# Mutating a minibinder against a Nitrosomonas recombinase

The target is a resolvase family site-specific recombinase from Nitrosomonas nitrosa, or possibly one domain of it.

Target sequence: MPYLLKGIVFGNDGRALSPWHTTKKNGRRYRHYIPQRDAKEHAGASGLPRLPAAELESAVLDQLRAILRSPELLSEVLSQAIKLDPTLDEAKVTEAMIRLDAIWEQLFPAEQSRIVKLLVEKVIVSPNDLEVRLRANGVERLVLELSPKPIAQQEEALA

Starting minibinder sequence: GKLRIPTNLAIRGPLEKDENGRLVIPNPILVIYLTITDDDGNVSYAKVFLSDDGTAYLEAENELARKVAEEYAKKKGWKIIQ

The two are predicted to dock like this:
Amino acid sequence: MPYLLKGIVFGNDGRALSPWHTTKKNGRRYRHYIPQRDAKEHAGASGLPRLPAAELESAVLDQLRAILRSPELLSEVLSQAIKLDPTLDEAKVTEAMIRLDAIWEQLFPAEQSRIVKLLVEKVIVSPNDLEVRLRANGVERLVLELSPKPIAQQEEALA
Amino acid sequence: GKLRIPTNLAIRGPLEKDENGRLVIPNPILVIYLTITDDDGNVSYAKVFLSDDGTAYLEAENELARKVAEEYAKKKGWKIIQ
């Protein structure tokens, strides 16, 4: 059972939330992200909630998808990306993101985790808010990952 | 002095639960973090909270940072709100 956001979830106090699971009598594992402070000290030490992992992971993905559905938000994200790399084509970047979203559920968990961590620097959890901080060069790196290329160039690309 | 204005992006929203008790983040907002460094090396901060309808709410530490945030939003064509 992979943890999509392992290593990038933090509280508003700057301390990490870590993978944790419980196993119920039916044998099922219930995955969570829990504040490290609560695990090390006592329940409630951080003042932050214990979060079901599937729900947090889905919420973060939905936040990223909201960018694609909003012309104003997408325009600003693309504008920042093009400022960093003027060779990016806005229409091609948008098309690549839409295609990725369409096949998302068919990717292996390791691929999903790698793509999320290309785009997301960290996820910050507060008692009443969730913030997903984006990597400045994440769009550029994603486009390189998804761009169709001639086979000869693809065979030479190592990074 | 000469201003340097690097930016960082985040997407943010309130943690809520839907009618089935599942975590949702309704009405997500793009947060544009502005770091303003003047010629003397003084650093100040502003935030632009951009909604999907093109409205923007601004927070700034001081008058310079507020002017920078206002100019940013105006250049983009966003409607500045309280």

All structures here are generated by a model, and the effects on binding are predicted from them, not measured.

## The rim near target S70

Binder loop residue D52 only grazes target S70, E72 and L73. How does the mutant D52S compare with the starting design?

Prediction: D52S is expected to enhance affinity, and it becomes the current lead. Serine brushes the same residues, so the contacts do not explain the gain. Removing a negative charge near target E72 may ease repulsion.

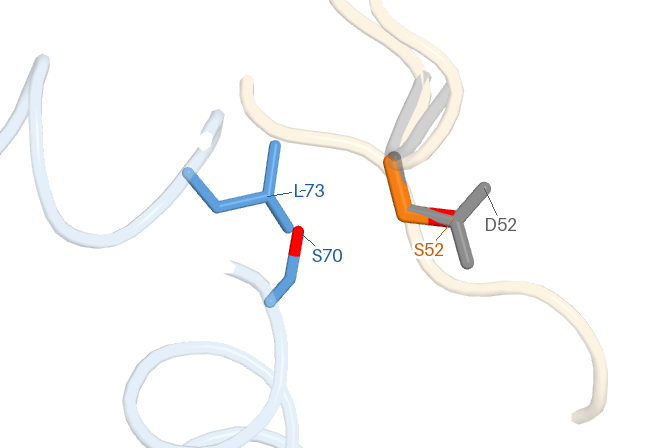
D52S near target S70 and L73, with the old side chain in gray, the new one in orange and target residues in blue. These views use one predicted model apiece and draw its polar contacts as dashes; the discussion ignores those that don't recur across predictions.

## Along the target's strands

Binder loop residue L15 rests on target N128 and D129 and forms a backbone hydrogen bond with N128. What does L15R do?

Prediction: The mutant is a far poorer predicted binder than the current lead. Arginine keeps that bond, reaches target V125 and L130, and hydrogen-bonds to the backbone of S126 and P127. However, binder I11 loses target V132, and binder I25 loses target A59. A charge among nonpolar side chains may cost more than the new bonds repay.

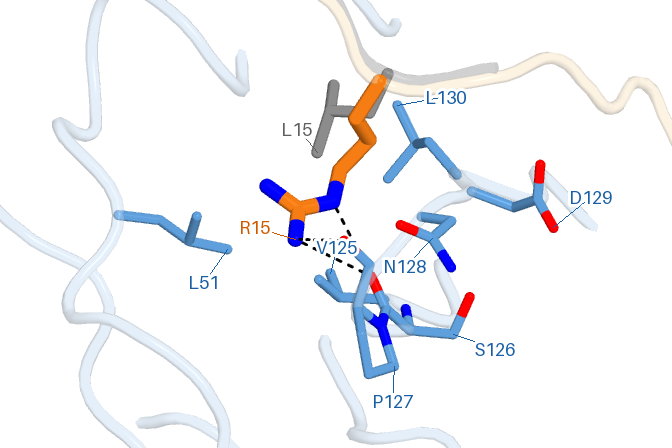
L15R beside target V125, S126, P127, N128, D129 and L130.

Y33, on the binder's fourth strand, lies against target E131 and hydrogen-bonds to it. How does Y33K fare?

Prediction: Affinity is expected to fall. Although lysine could pair with glutamate, it makes no lasting target contact. The rigid tyrosine probably holds a polar group in place as a flexible chain cannot.

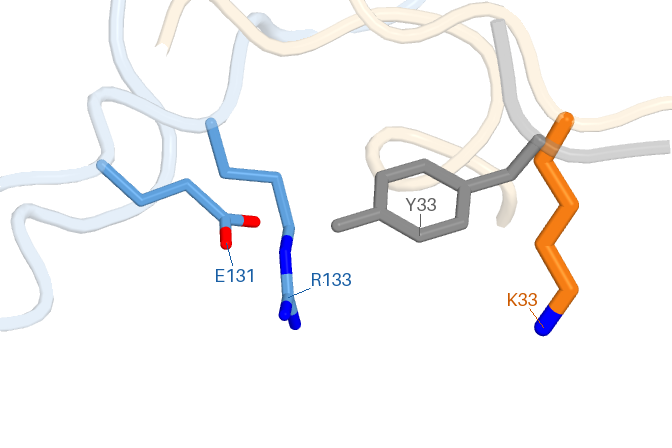
Y33K with target E131 and R133.

L9, on the binder's first strand, sits against target V77 and Q80 and pairs its backbone with L134. What follows from L9Y?

Prediction: This mutation is expected to reduce affinity sharply. Tyrosine retains those contacts and adds packing on L134, but binder I11, L15 and I25 lose their packing on target V132, N128 and A59, respectively. The bulky ring may shift the whole strand.

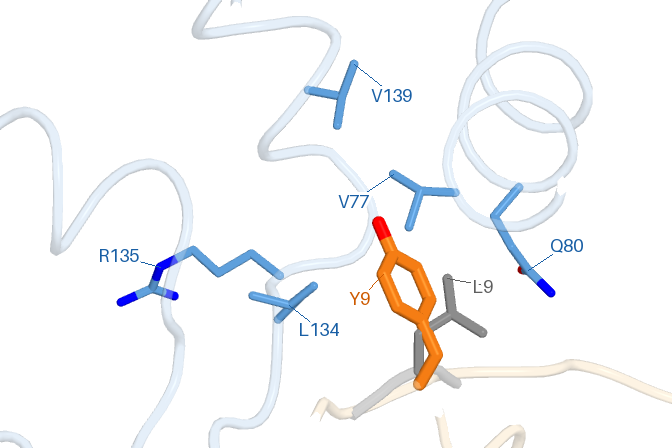
L9Y among target V77, Q80 and L134.

## Around target Q63 and the paired strand

Binder loop residue I25 touches target A59, Q63 and L130. What happens with I25V, which removes one carbon?

Prediction: I25V is a better predicted binder and joins D52S in the current lead. Valine gives up A59 but keeps Q63 and L130, while the backbone of binder I11 gains a hydrogen bond to target Q63. The shorter side chain may let the neighboring strand settle more closely.

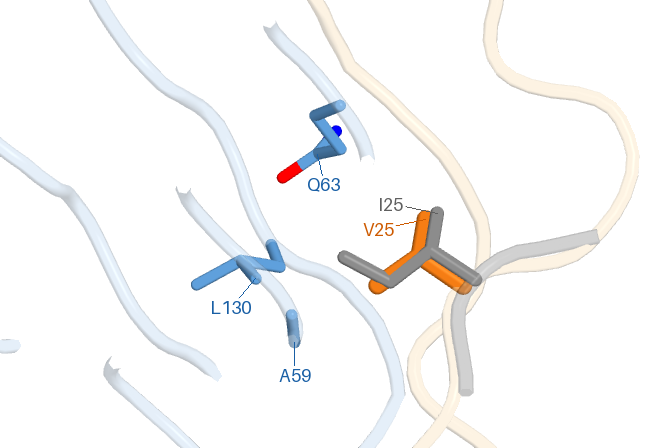
I25V facing target A59, Q63 and L130.

A10, on the binder's first strand, nestles against target E131 and R133. What is the effect of A10I?

Prediction: The mutant is a poorer predicted binder. Isoleucine touches the same residues, but hydrogen bonds from binder T7 to target Q80 and from binder Y33 to target E131 disappear, as does binder R12's packing on target D129. A branched side chain probably crowds its neighbors here.

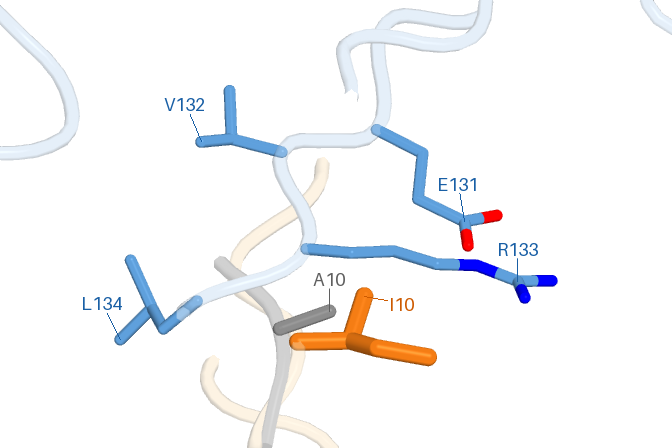
A10I beside target E131, V132, R133 and L134.

On the same strand, binder R12 lies across target D129 and E131, forming salt bridges with both. How does R12K compare?

Prediction: Expected affinity is essentially unchanged, and the current lead keeps R12. Lysine bridges to D129 and rests against E131, suggesting that either positive side chain suits this acidic patch.

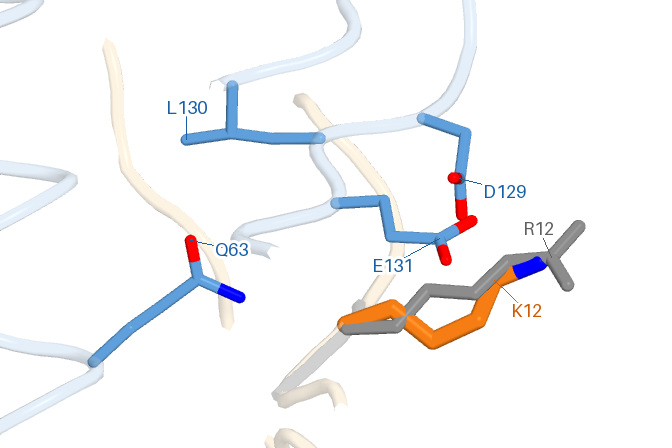
R12K with target D129, L130 and E131.

## The helix carrying target L73 and E76

L50, on the binder's fifth strand, leans on target L73. What does L50K bring?

Prediction: L50K is expected to reduce affinity. Lysine leaves L73 and lies against target E72 without forming a salt bridge, while binder I11 loses its hydrogen bond to target Q63 and its packing on V132. Giving up a hydrophobic leucine pairing is the likely cost.

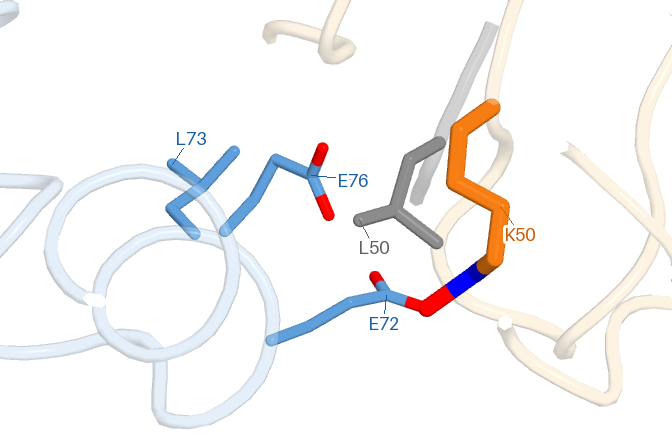
L50K near target E72, L73 and E76.

K76, on the binder's helix, forms a salt bridge with target E76 and a hydrogen bond with target S79. Does K76R change the picture?

Prediction: It is a comparable predicted binder, so K76 stays. Arginine preserves the salt bridge but drops the bond to S79, which suggests that this bond contributes little or that arginine makes up for it.

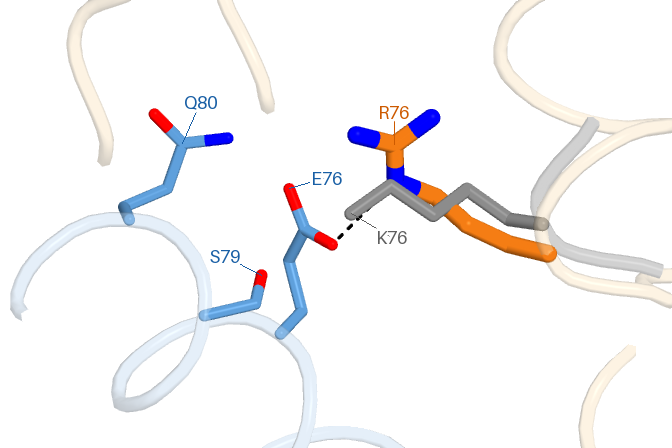
K76R alongside target E76, S79 and Q80.

I32, on the binder's fourth strand, also contacts target E76. How does I32L perform?

Prediction: No clear change in affinity is expected, and the mutation is set aside. Leucine covers E76 too, although binder T7 loses its hydrogen bond to target Q80. The exact branching seems unimportant here.

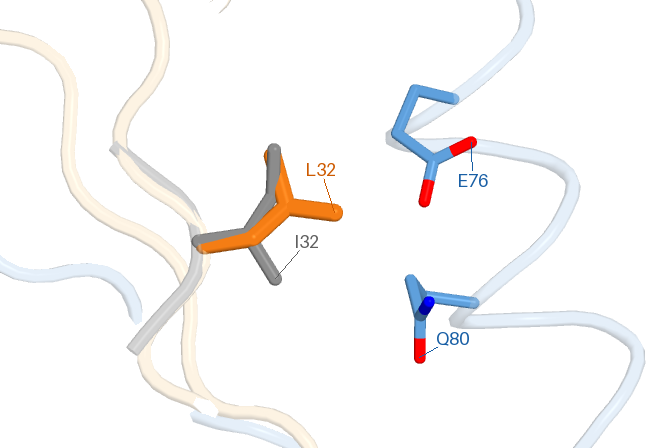
I32L near target E76 and Q80.

## Around target E55 and across the helix and strand faces

L23, on the binder's third strand, rests on target E55 and hydrogen-bonds to it through its own backbone. What comes of L23I?

Prediction: The mutant is a similar predicted binder, and L23 remains. Isoleucine keeps both interactions, as is reasonable for an isomer with the same backbone. Binder R12 loses its salt bridge to target D129 at no evident net cost.

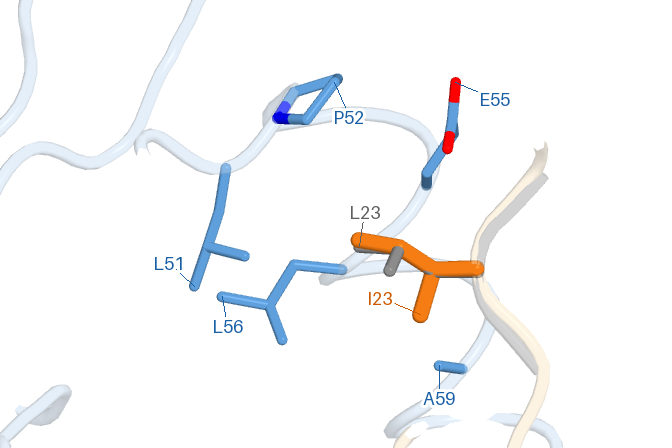
L23I with target E55, L56 and A59.

Binder L9 still contacts target V77 and Q80 and the backbone of L134. What if the mutation is L9Q?

Prediction: Affinity is expected to hold steady, so the current lead is retained. Glutamine preserves these contacts and hydrogen-bonds to the backbone of target E76, while binder P6 reaches target L84. Taken with L9Y, this suggests that size matters more than polarity at this position.

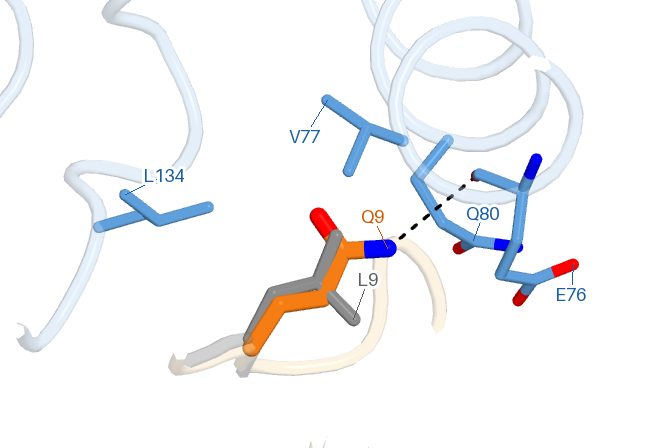
L9Q among target E76, V77, Q80 and L134.

I11, on the binder's first strand, fits against target Q63, I67 and V132, and its backbone hydrogen-bonds to Q63 and V132. What does I11Y do?

Prediction: A large drop in affinity is expected. Tyrosine reaches target A66 and L73 and keeps the backbone pairing, but loses the packing on V132 and the bond to Q63. Binder L30 also loses target V77. The ring appears too large for the space between the target's helix and strand.

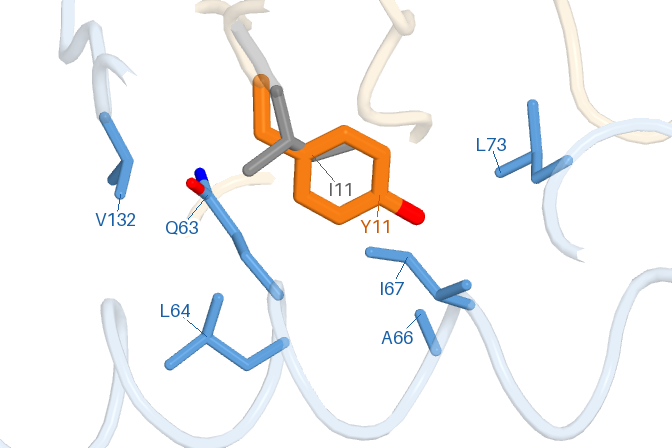
I11Y amid target Q63, A66, I67, L73 and V132.

R22, on the binder's third strand, lies against target E55. How does the charge reversal R22E fare?

Prediction: R22E is neither a better nor a poorer predicted binder, and R22 is kept. Glutamate touches E55 as well. Arginine had no salt bridge there, which may be why the charge matters so little.

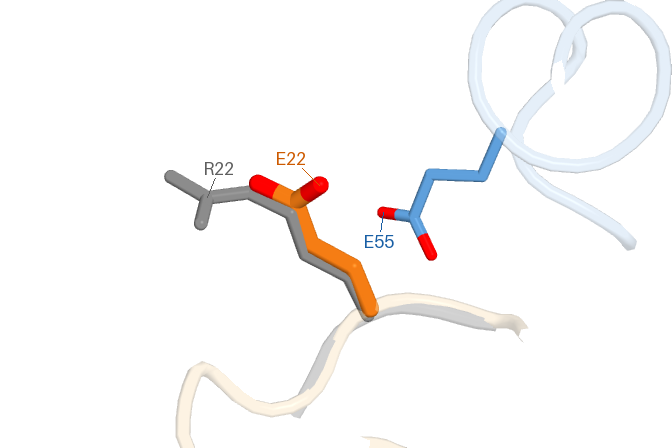
R22E next to target E55.

Binder I11 retains its contacts with target Q63, I67 and V132. What is the result of I11L?

Prediction: Expected affinity stays about level, and the mutation is not adopted. Leucine keeps Q63, I67 and the backbone pairing, trades packing on V132 for target L64, and loses the bond to Q63. Since I11Y shares those losses, its predicted penalty more likely comes from the ring's bulk.

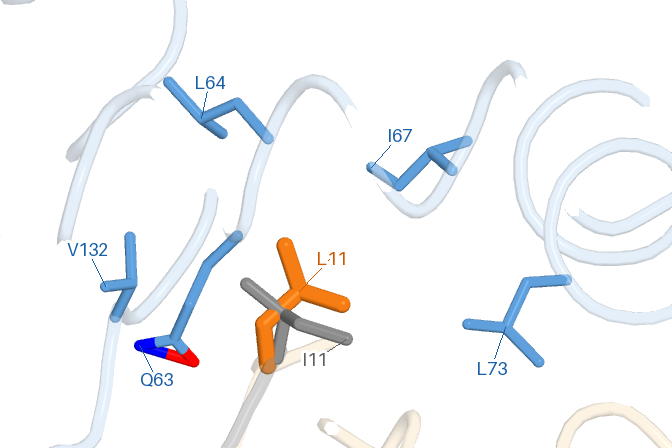
I11L amid target Q63, L64, I67 and V132.

In the current lead, binder L15 touches target N128, D129 and L130, with a backbone bond to N128. How does L15M compare?

Prediction: It is an equivalent predicted binder, so L15 stays. Methionine keeps these contacts and adds target V125. Binder L23 gains target L56 and A59, while binder R12 loses target D129. Arginine at position 15 reached the same residues, so its charge or larger end group, more than its reach, was probably the problem.

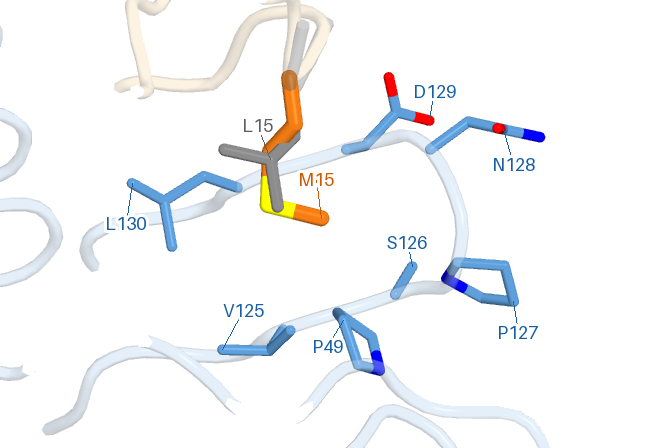
L15M beside target V125, N128, D129 and L130.

## What the target wants

The best design overall carries D52S+I25V and is a far better predicted binder than the starting design.

Final sequence: GKLRIPTNLAIRGPLEKDENGRLVVPNPILVIYLTITDDDGNVSYAKVFLSSDGTAYLEAENELARKVAEEYAKKKGWKIIQ

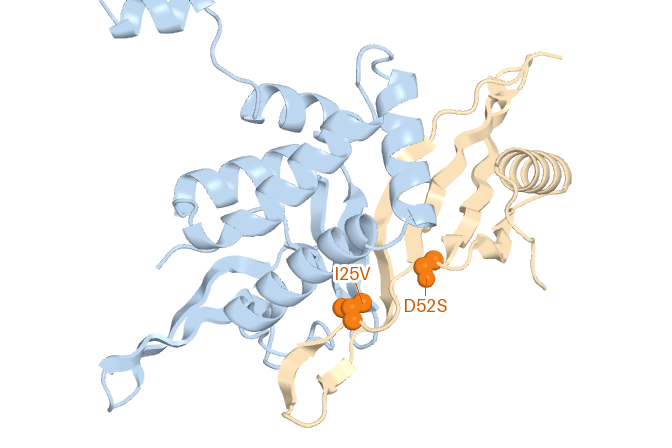
The final complex, with the target in pale blue, the binder in pale orange and the side chains changed by D52S+I25V as orange spheres.

The predictions favor a binder that extends the target's sheet, with the backbones of binder L9, I11, G13 and L15 hydrogen-bonding to target L134, V132, L130 and N128. Along this stretch they favor leucine or glutamine at position 9, small alanine at 10, isoleucine or leucine at 11, a positive side chain at 12, and leucine or methionine at 15. Binder Y33 is preferred over lysine beside target E131.

Against the target's helices, the predictions favor compact valine at binder position 25, hydrophobic leucine at 50, and serine over aspartate at 52. Target E76 is met by binder I32, Y72, K76 and W78, with leucine tolerated at 32 and arginine at 76. Near target E55, binder position 23 accepts leucine or isoleucine, and 22 accepts either charge.

The mutations to avoid, by these predictions, are above all tyrosine at binder positions 9 or 11 and arginine at 15, followed by isoleucine at 10 and lysine at 33 or 50. Extra contacts from a larger side chain do not by themselves make a better predicted binder.